Target, Darcynin from Pseudomonadota: MNTAPETVTLFMLVKANRSWLDASADERQRNIATHLAPLLTQYEGALRLRYFDTEFYSARISDIWIWEAANHAVWQGFTEALRDTPFWNDFFEIKEILQGVEAQHL

Starting nanobody: QVQLVETGGGLVQPGGSLRLSCTASGFTISSYIMTWYRQAPGKQRELVAVIFFGDLFKNYTDSVRGRFTISRDNTKNMVYLQMNSLKPEDTAVYYCNVWSGGSWGQGTQVTVSS

Structure prediction before any mutation:
Amino acid sequence: MNTAPETVTLFMLVKANRSWLDASADERQRNIATHLAPLLTQYEGALRLRYFDTEFYSARISDIWIWEAANHAVWQGFTEALRDTPFWNDFFEIKEILQGVEAQHL
Amino acid sequence: QVQLVETGGGLVQPGGSLRLSCTASGFTISSYIMTWYRQAPGKQRELVAVIFFGDLFKNYTDSVRGRFTISRDNTKNMVYLQMNSLKPEDTAVYYCNVWSGGSWGQGTQVTVSS
């Protein structure tokens, strides 16, 4: 409990590709169940997500996924697994991944 | 203060139905993956259902697929679990949470007695 915060906050800025935008609801659900849901189960407790739709505010970035990982090793393992899925290789273009720390003063 | 409060549990006969509700306060659920878990006596808490991307993706553990339906109402900041065709093995305390959330509410007891 008294360790310095080792959590890392990653802002994943992505653009949805035509392969995702043109997919049916059923196709999207099948891909989420096959490729994403098992990873969410595997990383429960070590990884958290908050997501935002930004398409109305940016032509370049359609979504921001804000991940909190327990540590860098968790983030590395998760991204290695995610890179093997269509979410990294096809459905979305990863425009940028930014790391930040919680601001203590503004 | 962030809170998740589960309601709607009760005693029901096998084959019956219940609808559980989860009210969130202190945060908005729209940007989170929301989940239902359950814990039977002497067992580990298990994932029951998950919903995210609005209502676009819903997934269920195999034992409840086809019988339970997760849903959400972002305007009321609520998550629901419709449970149909209930079986004795569904008896548990049911909890809602943000996926990978660190804090648990009191849950709501569901008891299916033959």

The site on Darcynin combines a helical face, including Ile32, Leu36 and Leu40, a loop from Glu44 to Ala46, and a strand from Leu47 to Phe52 that bears Arg48 and Arg50. The nanobody meets the strand with CDR1, the helical face and strand with CDR2, and the region around the loop with CDR3 and framework Tyr37. Residues are numbered sequentially along each chain, not by an antibody scheme.

All structures and binding effects described here are computed, and none is measured in the laboratory. Each variant makes one replacement in the best design so far and is compared with it.

## Variant 1: position 33

This variant has threonine in place of Ile33, a CDR1 residue that rests against the target's Leu49. The replacement is predicted to weaken binding greatly, and the model finds no reliable arrangement of the complex. Threonine is shorter and more polar than isoleucine, so it may fit this hydrophobic spot poorly. Ile33 stays.

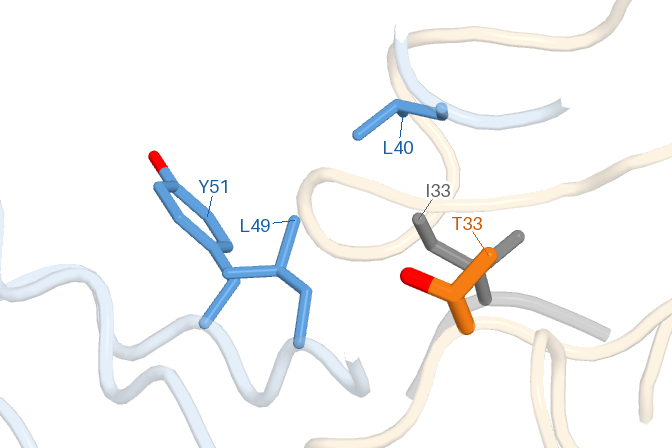
Threonine (orange) in place of Ile33 (gray), with the target's Leu40, Leu49 and Tyr51 (blue). Each close-up shows one of several predicted models, with close polar atoms joined by dashes; the text follows the consensus of the predictions, so the two can differ.

## Variant 2: position 31

Threonine goes in place of Ser31 in CDR1. The serine hydrogen-bonds to the target's Arg50, touches Phe52 and forms a backbone-to-backbone hydrogen bond with Tyr51. Predicted binding is about the same. Threonine keeps these interactions and also leans on Arg50, while the binder's Asn59 gains a hydrogen bond to the target's Gln29. The shared hydroxyl probably makes the two residues interchangeable. Ser31 is kept.

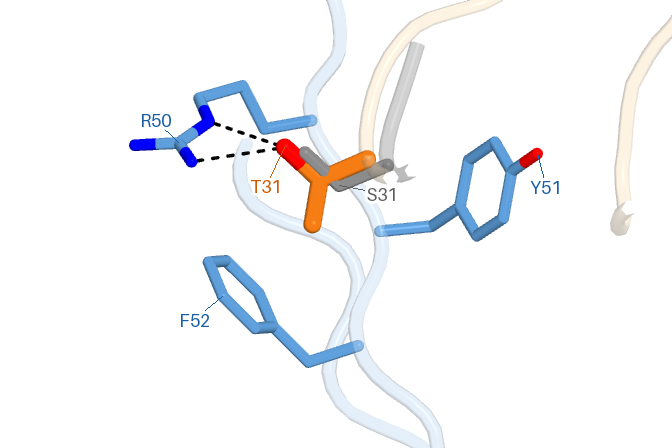
Threonine in place of Ser31, with the target's Arg50, Tyr51 and Phe52.

## Variant 3: position 32

Next is glutamine in place of Tyr32, the CDR1 residue lying against the target's Arg50. The change is predicted to be tolerated, with no clear gain. Gln32 makes a backbone hydrogen bond to the target's Tyr51, and the binder's Ser31 loses its bond to Arg50. The aromatic ring appears dispensable, but Tyr32 remains.

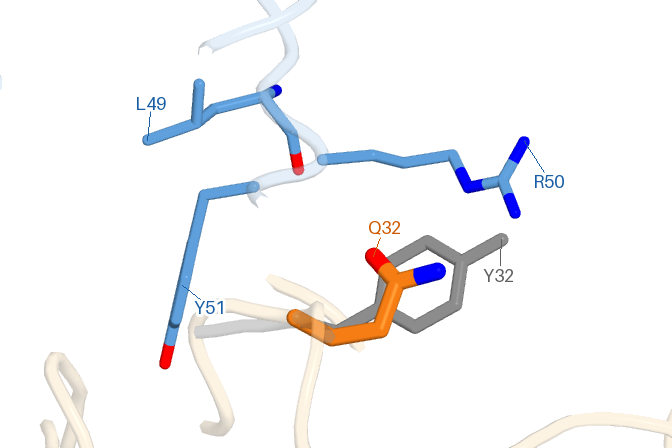
Glutamine in place of Tyr32, with the target's Leu49, Arg50 and Tyr51.

## Variant 4: position 32

Aspartate in place of Tyr32 puts a negative charge where the ring meets the target's Arg50. By the model, this variant is about as likely to bind as the best design so far. Asp32 forms salt bridges with Arg48 and Arg50 and a backbone hydrogen bond to Tyr51, while the binder's Ser31 trades its bond to Arg50 for another to the Tyr51 backbone. The cost of stripping water from charged groups may offset the salt bridges. Tyr32 stays.

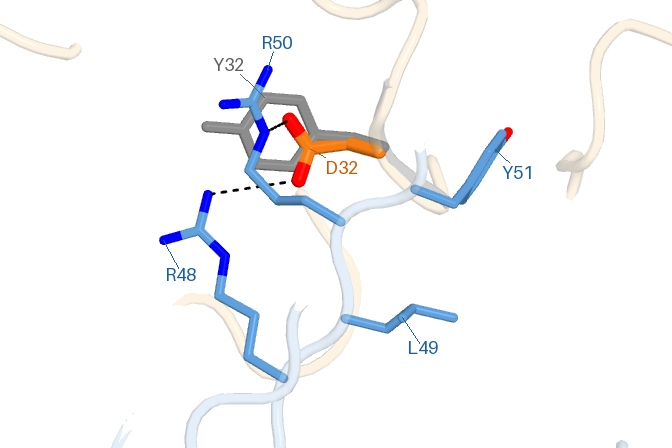
Aspartate in place of Tyr32, with the target's Arg48, Arg50 and Tyr51.

## Variant 5: position 32

Lysine in place of Tyr32 brings a positive charge to the same contact with the target's Arg50. This is predicted to diminish binding. Lys32 sits close to the like-charged arginine, and the binder's Ser31 loses its bond to it. That bond also disappears in the tolerated glutamine and aspartate variants, so repulsion is the likelier cause. The lysine is dropped.

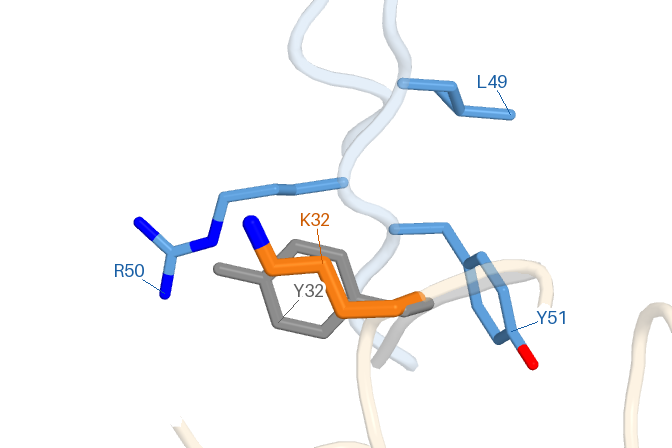
Lysine in place of Tyr32, with the target's Leu49, Arg50 and Tyr51.

## Variant 6: position 99

In CDR3, lysine goes in place of Trp99. The tryptophan spreads across the target's Leu40, Glu44, Leu47, Arg48 and Leu49 and hydrogen-bonds to the Leu40 backbone. The replacement is predicted to be severely damaging, and the nanobody can no longer be placed with confidence. A narrow, charged chain is probably a poor substitute for a broad ring among leucines, even with a glutamate nearby. Trp99 is retained.

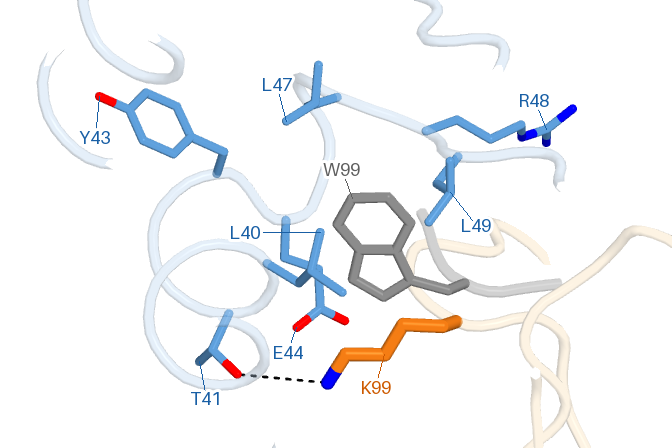
Lysine in place of Trp99, with the target's Leu40, Glu44, Leu47, Arg48 and Leu49.

## Variant 7: position 58

This variant has isoleucine in place of Lys58, a CDR2 residue that only grazes the target's Gln29. The replacement is predicted to boost binding. Ile58 itself just brushes Gln29 and Ile32, but the neighboring Phe57 gains contact with the target's Leu36. The benefit may be indirect, with the branched side chain settling CDR2 against the helix. Ile58 is carried forward.

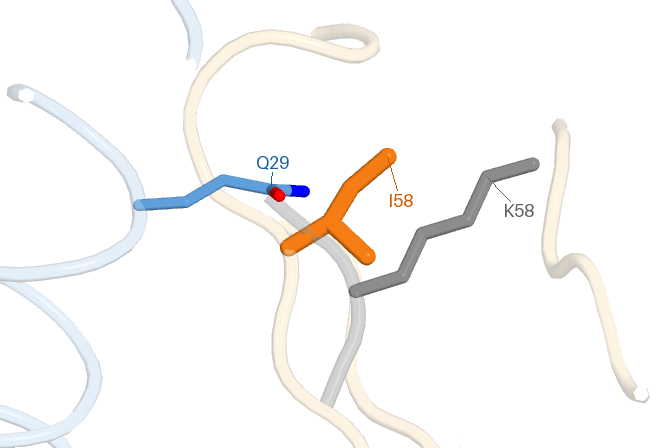
Isoleucine in place of Lys58, with the target's Gln29.

## Variant 8: position 100

Threonine goes in place of Ser100, a CDR3 residue that touches the target's Glu44 and hydrogen-bonds to the backbone of Gly45 and Leu47. The change is computed to be highly unfavorable. Thr100 contacts Glu44 and Leu47 and keeps the Leu47 bond, but loses the one to Gly45. Farther off, the binder's Phe57 and Asn59 lose contact with the target's Leu36 and Ala33, respectively. Even an added methyl group may crowd this loop and shift the nanobody. Ser100 stays.

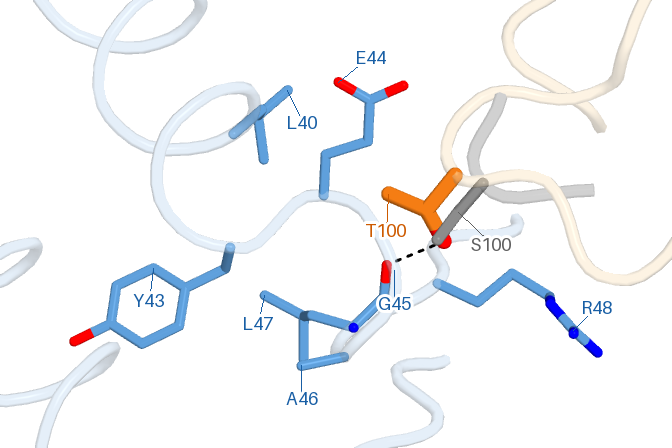
Threonine in place of Ser100, with the target's Glu44, Gly45 and Leu47.

## Variant 9: position 33

Phenylalanine in place of Ile33 sets an aromatic ring where isoleucine meets the target's Leu49. The variant is far less likely to bind, by the model, which gives no dependable structure for the complex. Taken with the threonine result, this suggests that the position needs isoleucine's size and shape, and that hydrophobicity alone is not enough. Ile33 remains.

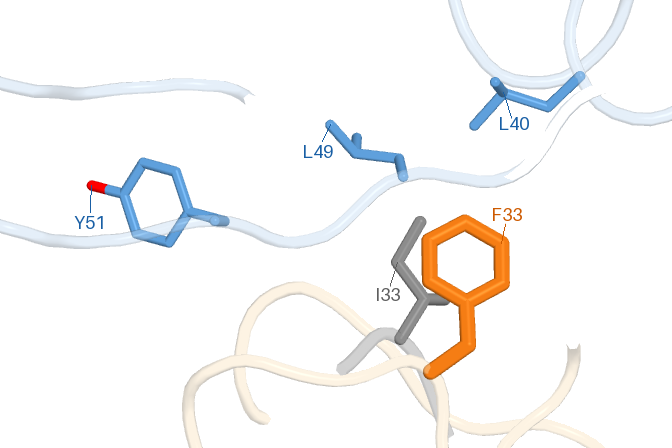
Phenylalanine in place of Ile33, with the target's Leu40, Leu49 and Tyr51.

## Variant 10: position 101

Here serine goes in place of Gly101, a CDR3 residue with no persistent target contact. The replacement is predicted to be advantageous. Ser101 makes no lasting contact either, though the binder's Ser31 now rests against the target's Arg50. The contacts do not really explain the gain; serine may make the loop beside Trp99 and Ser100 less flexible. Ser101 joins Ile58 in the best design so far.

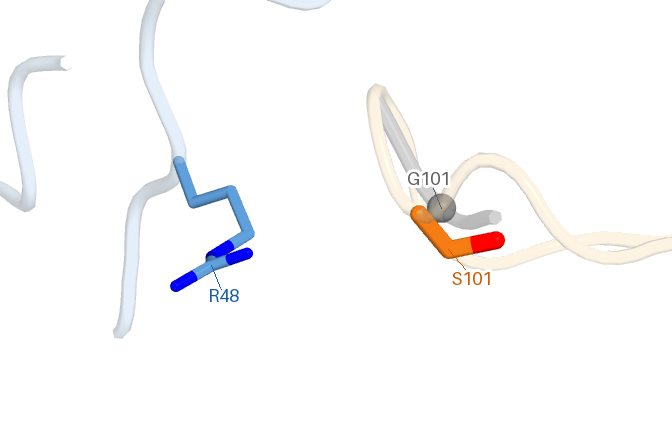
Serine in place of Gly101, with the target's Arg48.

## Variant 11: position 57

In CDR2, leucine goes in place of Phe57, whose ring now lies among the target's Trp20, Ile32, Leu36, Phe87 and Phe92. This is predicted to weaken binding. Of those partners, Leu57 reaches only Trp20 and Ile32. The binder's Ser30 and Tyr32 also lose backbone hydrogen bonds to the target's Tyr51, although Asn59 and Trp99 pick up contacts. Leucine probably covers less of the helical face than a ring can, and it is not adopted.

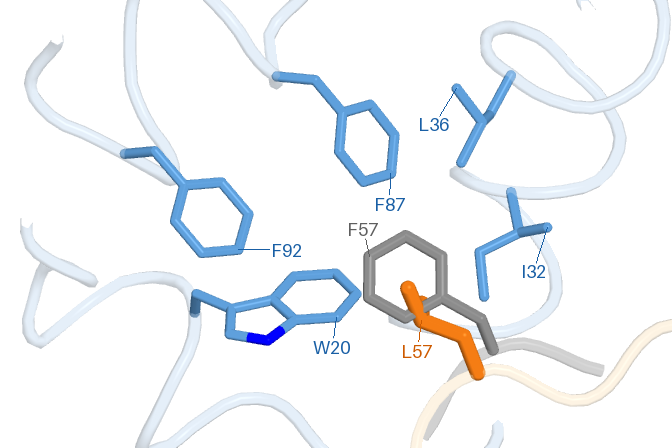
Leucine in place of Phe57, with the target's Trp20, Ile32, Leu36, Phe87 and Phe92.

## Variant 12: position 31

Threonine in place of Ser31 is tried again, now alongside Ile58 and Ser101. The serine touches the target's Arg50 and Phe52 and hydrogen-bonds to Arg50 and the Tyr51 backbone. The effect is computed to be neutral. Thr31 preserves the hydrogen bonds and rests on Tyr51 and Phe52, so there seems to be room for its methyl group but no reward. Ser31 stays.

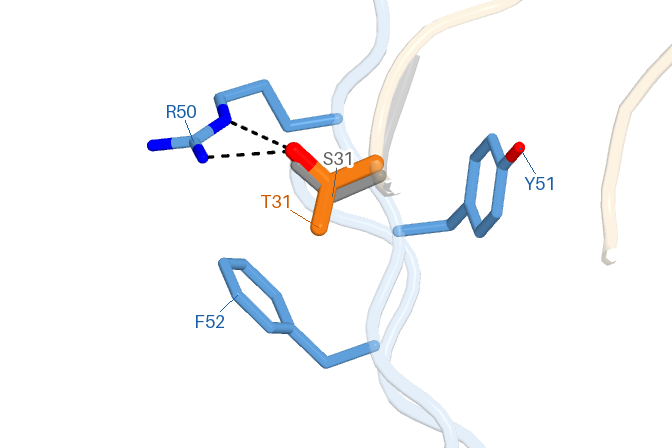
Threonine in place of Ser31, with the target's Arg50, Tyr51 and Phe52.

## Variant 13: position 100

Asparagine goes in place of Ser100, which sits against the target's Glu44 and bonds to the Gly45 and Leu47 backbone. Binding is predicted to diminish sharply, and no trustworthy model of the complex emerges. Asparagine can form hydrogen bonds, but its amide is probably too large for the space the serine hydroxyl occupies. It is discarded.

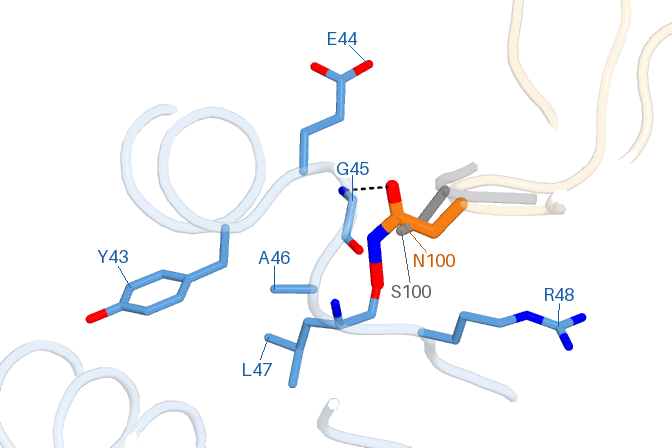
Asparagine in place of Ser100, with the target's Glu44, Gly45 and Leu47.

## Variant 14: position 57

Tyrosine in place of Phe57 adds a hydroxyl to the ring that contacts the target's Trp20, Ile32, Leu36, Phe87 and Phe92. The replacement is predicted to strengthen binding. Tyr57 takes up a different position, along the target's Gln29, Ile32, Ala33 and Ala37.

Other binder residues adjust: Tyr32 gains a hydrogen bond to Arg50, Phe52 meets the target's Ile32, and Phe53 takes over the Leu49 contact from Ile33. Ser30 and Tyr32 lose their backbone bonds to Tyr51. Unlike leucine, tyrosine keeps a broad ring, and its hydroxyl may suit a more exposed place on the helix. Tyr57 is carried forward.

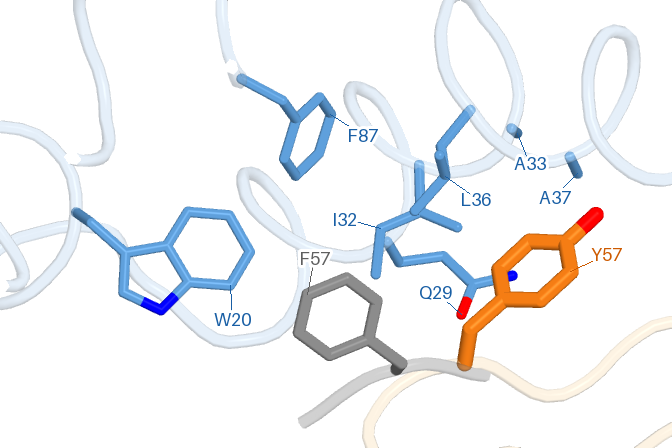
Tyrosine in place of Phe57, with the target's Trp20, Gln29, Ile32, Ala33, Leu36 and Ala37.

## Variant 15: position 100

This variant has lysine in place of Ser100, the partner of the target's Glu44 and of the Gly45 and Leu47 backbone. It is computed to be strongly unfavorable. Lys100 makes none of serine's hydrogen bonds and lies against the target's Arg48. Repulsion may add to the penalty, but uncharged replacements fare badly too, so size is probably the shared problem. Ser100 is kept.

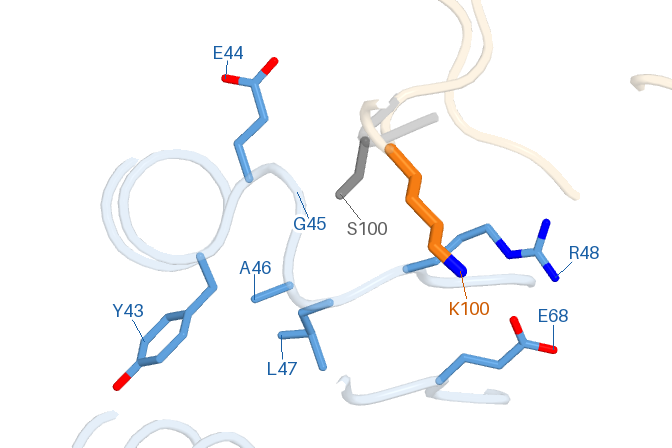
Lysine in place of Ser100, with the target's Glu44, Gly45, Leu47 and Arg48.

## Variant 16: position 100

Tyrosine in place of Ser100 offers a much larger side chain where serine touches the target's Glu44 and bonds to Gly45 and Leu47. By the model, the variant is much less likely to bind. Tyr100 stretches over Gly45, Ala46, Leu47 and Arg48 without hydrogen-bonding to them, and the binder's Trp99 loses contact with Leu47 and Arg48. The ring seems to displace better interactions than it supplies. Ser100 remains.

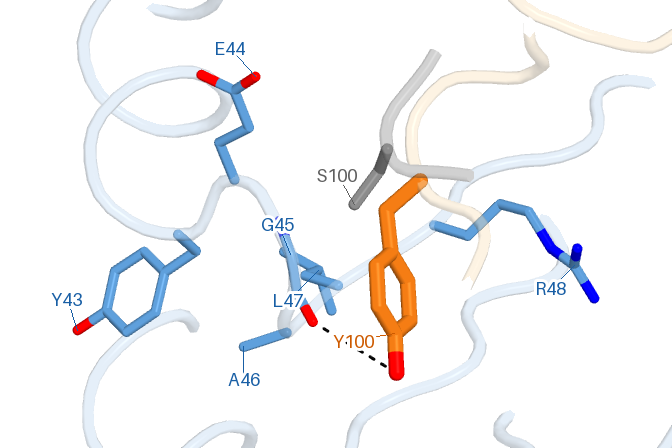
Tyrosine in place of Ser100, with the target's Gly45, Ala46, Leu47 and Arg48.

## Variant 17: position 31

Arginine goes in place of Ser31, which hydrogen-bonds to the target's Arg50 and Tyr51 backbone and touches Phe52. The change is predicted to be damaging. Arg31 keeps the backbone bond and the Phe52 contact, but neither it nor the binder's Tyr32 now bonds to Arg50. As with lysine at position 32, a positive charge beside that arginine is the likely fault. Ser31 stays.

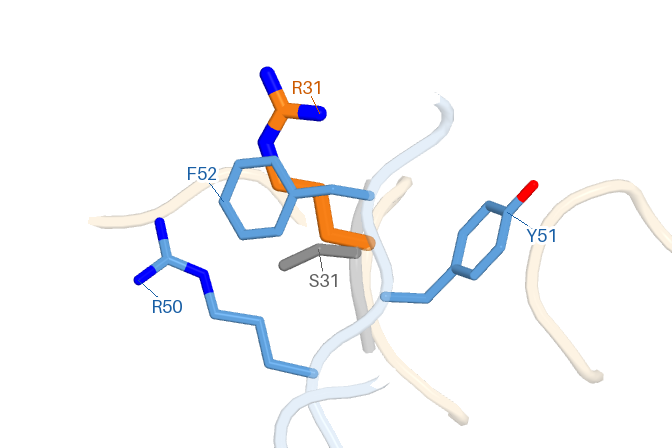
Arginine in place of Ser31, with the target's Arg50, Tyr51 and Phe52.

## Variant 18: position 53

In CDR2, tyrosine goes in place of Phe53, which nestles against the target's Leu49, Tyr51 and Trp65. This is predicted to diminish binding. Tyr53 keeps Tyr51 but leaves Leu49 and Trp65 for the target's Asp53, and the binder's Leu56 loses contact with the target's Arg28 and Ile32. The hydroxyl probably draws the ring away from a hydrophobic seat. Phe53 is retained.

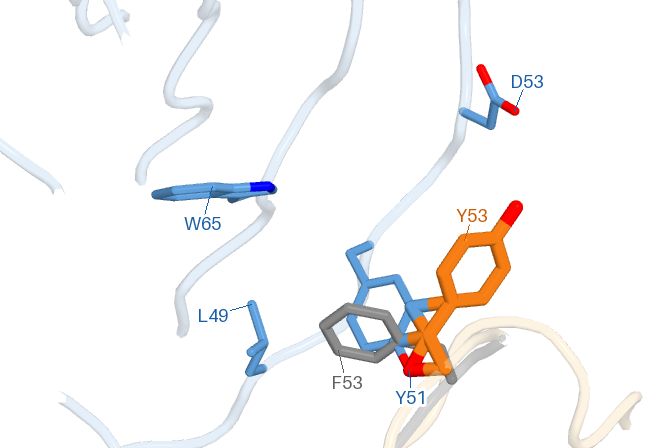
Tyrosine in place of Phe53, with the target's Leu49, Tyr51, Asp53 and Trp65.

## The resulting design

The best design overall is variant 14, with tyrosine in place of Phe57, isoleucine in place of Lys58 and serine in place of Gly101. It is predicted to bind far more strongly than the starting nanobody, and its interface is modelled with confidence.

Final sequence: QVQLVETGGGLVQPGGSLRLSCTASGFTISSYIMTWYRQAPGKQRELVAVIFFGDLYINYTDSVRGRFTISRDNTKNMVYLQMNSLKPEDTAVYYCNVWSSGSWGQGTQVTVSS

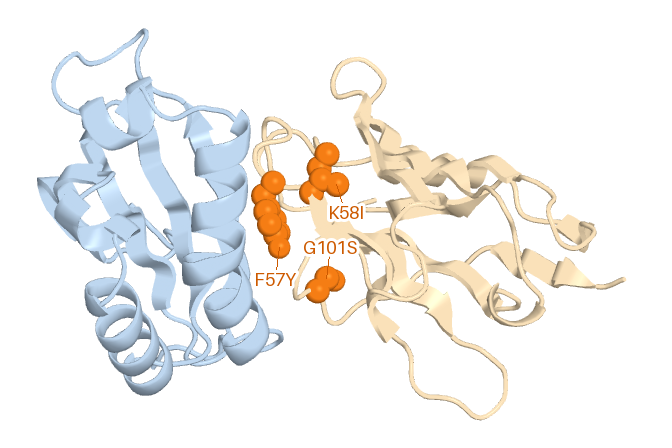
The final complex, with the target pale blue, the binder pale orange and the side chains that differ from the start as orange spheres.

## What Darcynin wants from a binder

Around the target's loop, the predictions favor a broad ring at binder position 99, where tryptophan covers Leu40 and Leu47, and a very small hydrogen-bonding residue at 100, where serine reaches the Gly45 and Leu47 backbone. Every larger side chain tried at 100 carries a heavy predicted penalty. Serine is preferred to glycine at 101, despite making no steady contact.

On the helical face, the predictions favor an aromatic residue at 57, tyrosine above phenylalanine, and isoleucine over lysine at 58. The binder's Phe52 and Leu56 supply hydrophobic contact here, and Tyr37 bonds to the target's Glu44, though none of these is varied.

Along the strand, the predictions favor isoleucine at 33, phenylalanine without a hydroxyl at 53, and serine or threonine at 31, while 32 accepts tyrosine, glutamine or aspartate. They disfavor positive charge near the target's Arg48 and Arg50, added polarity against its Leu49, and any extra bulk beside its Gly45.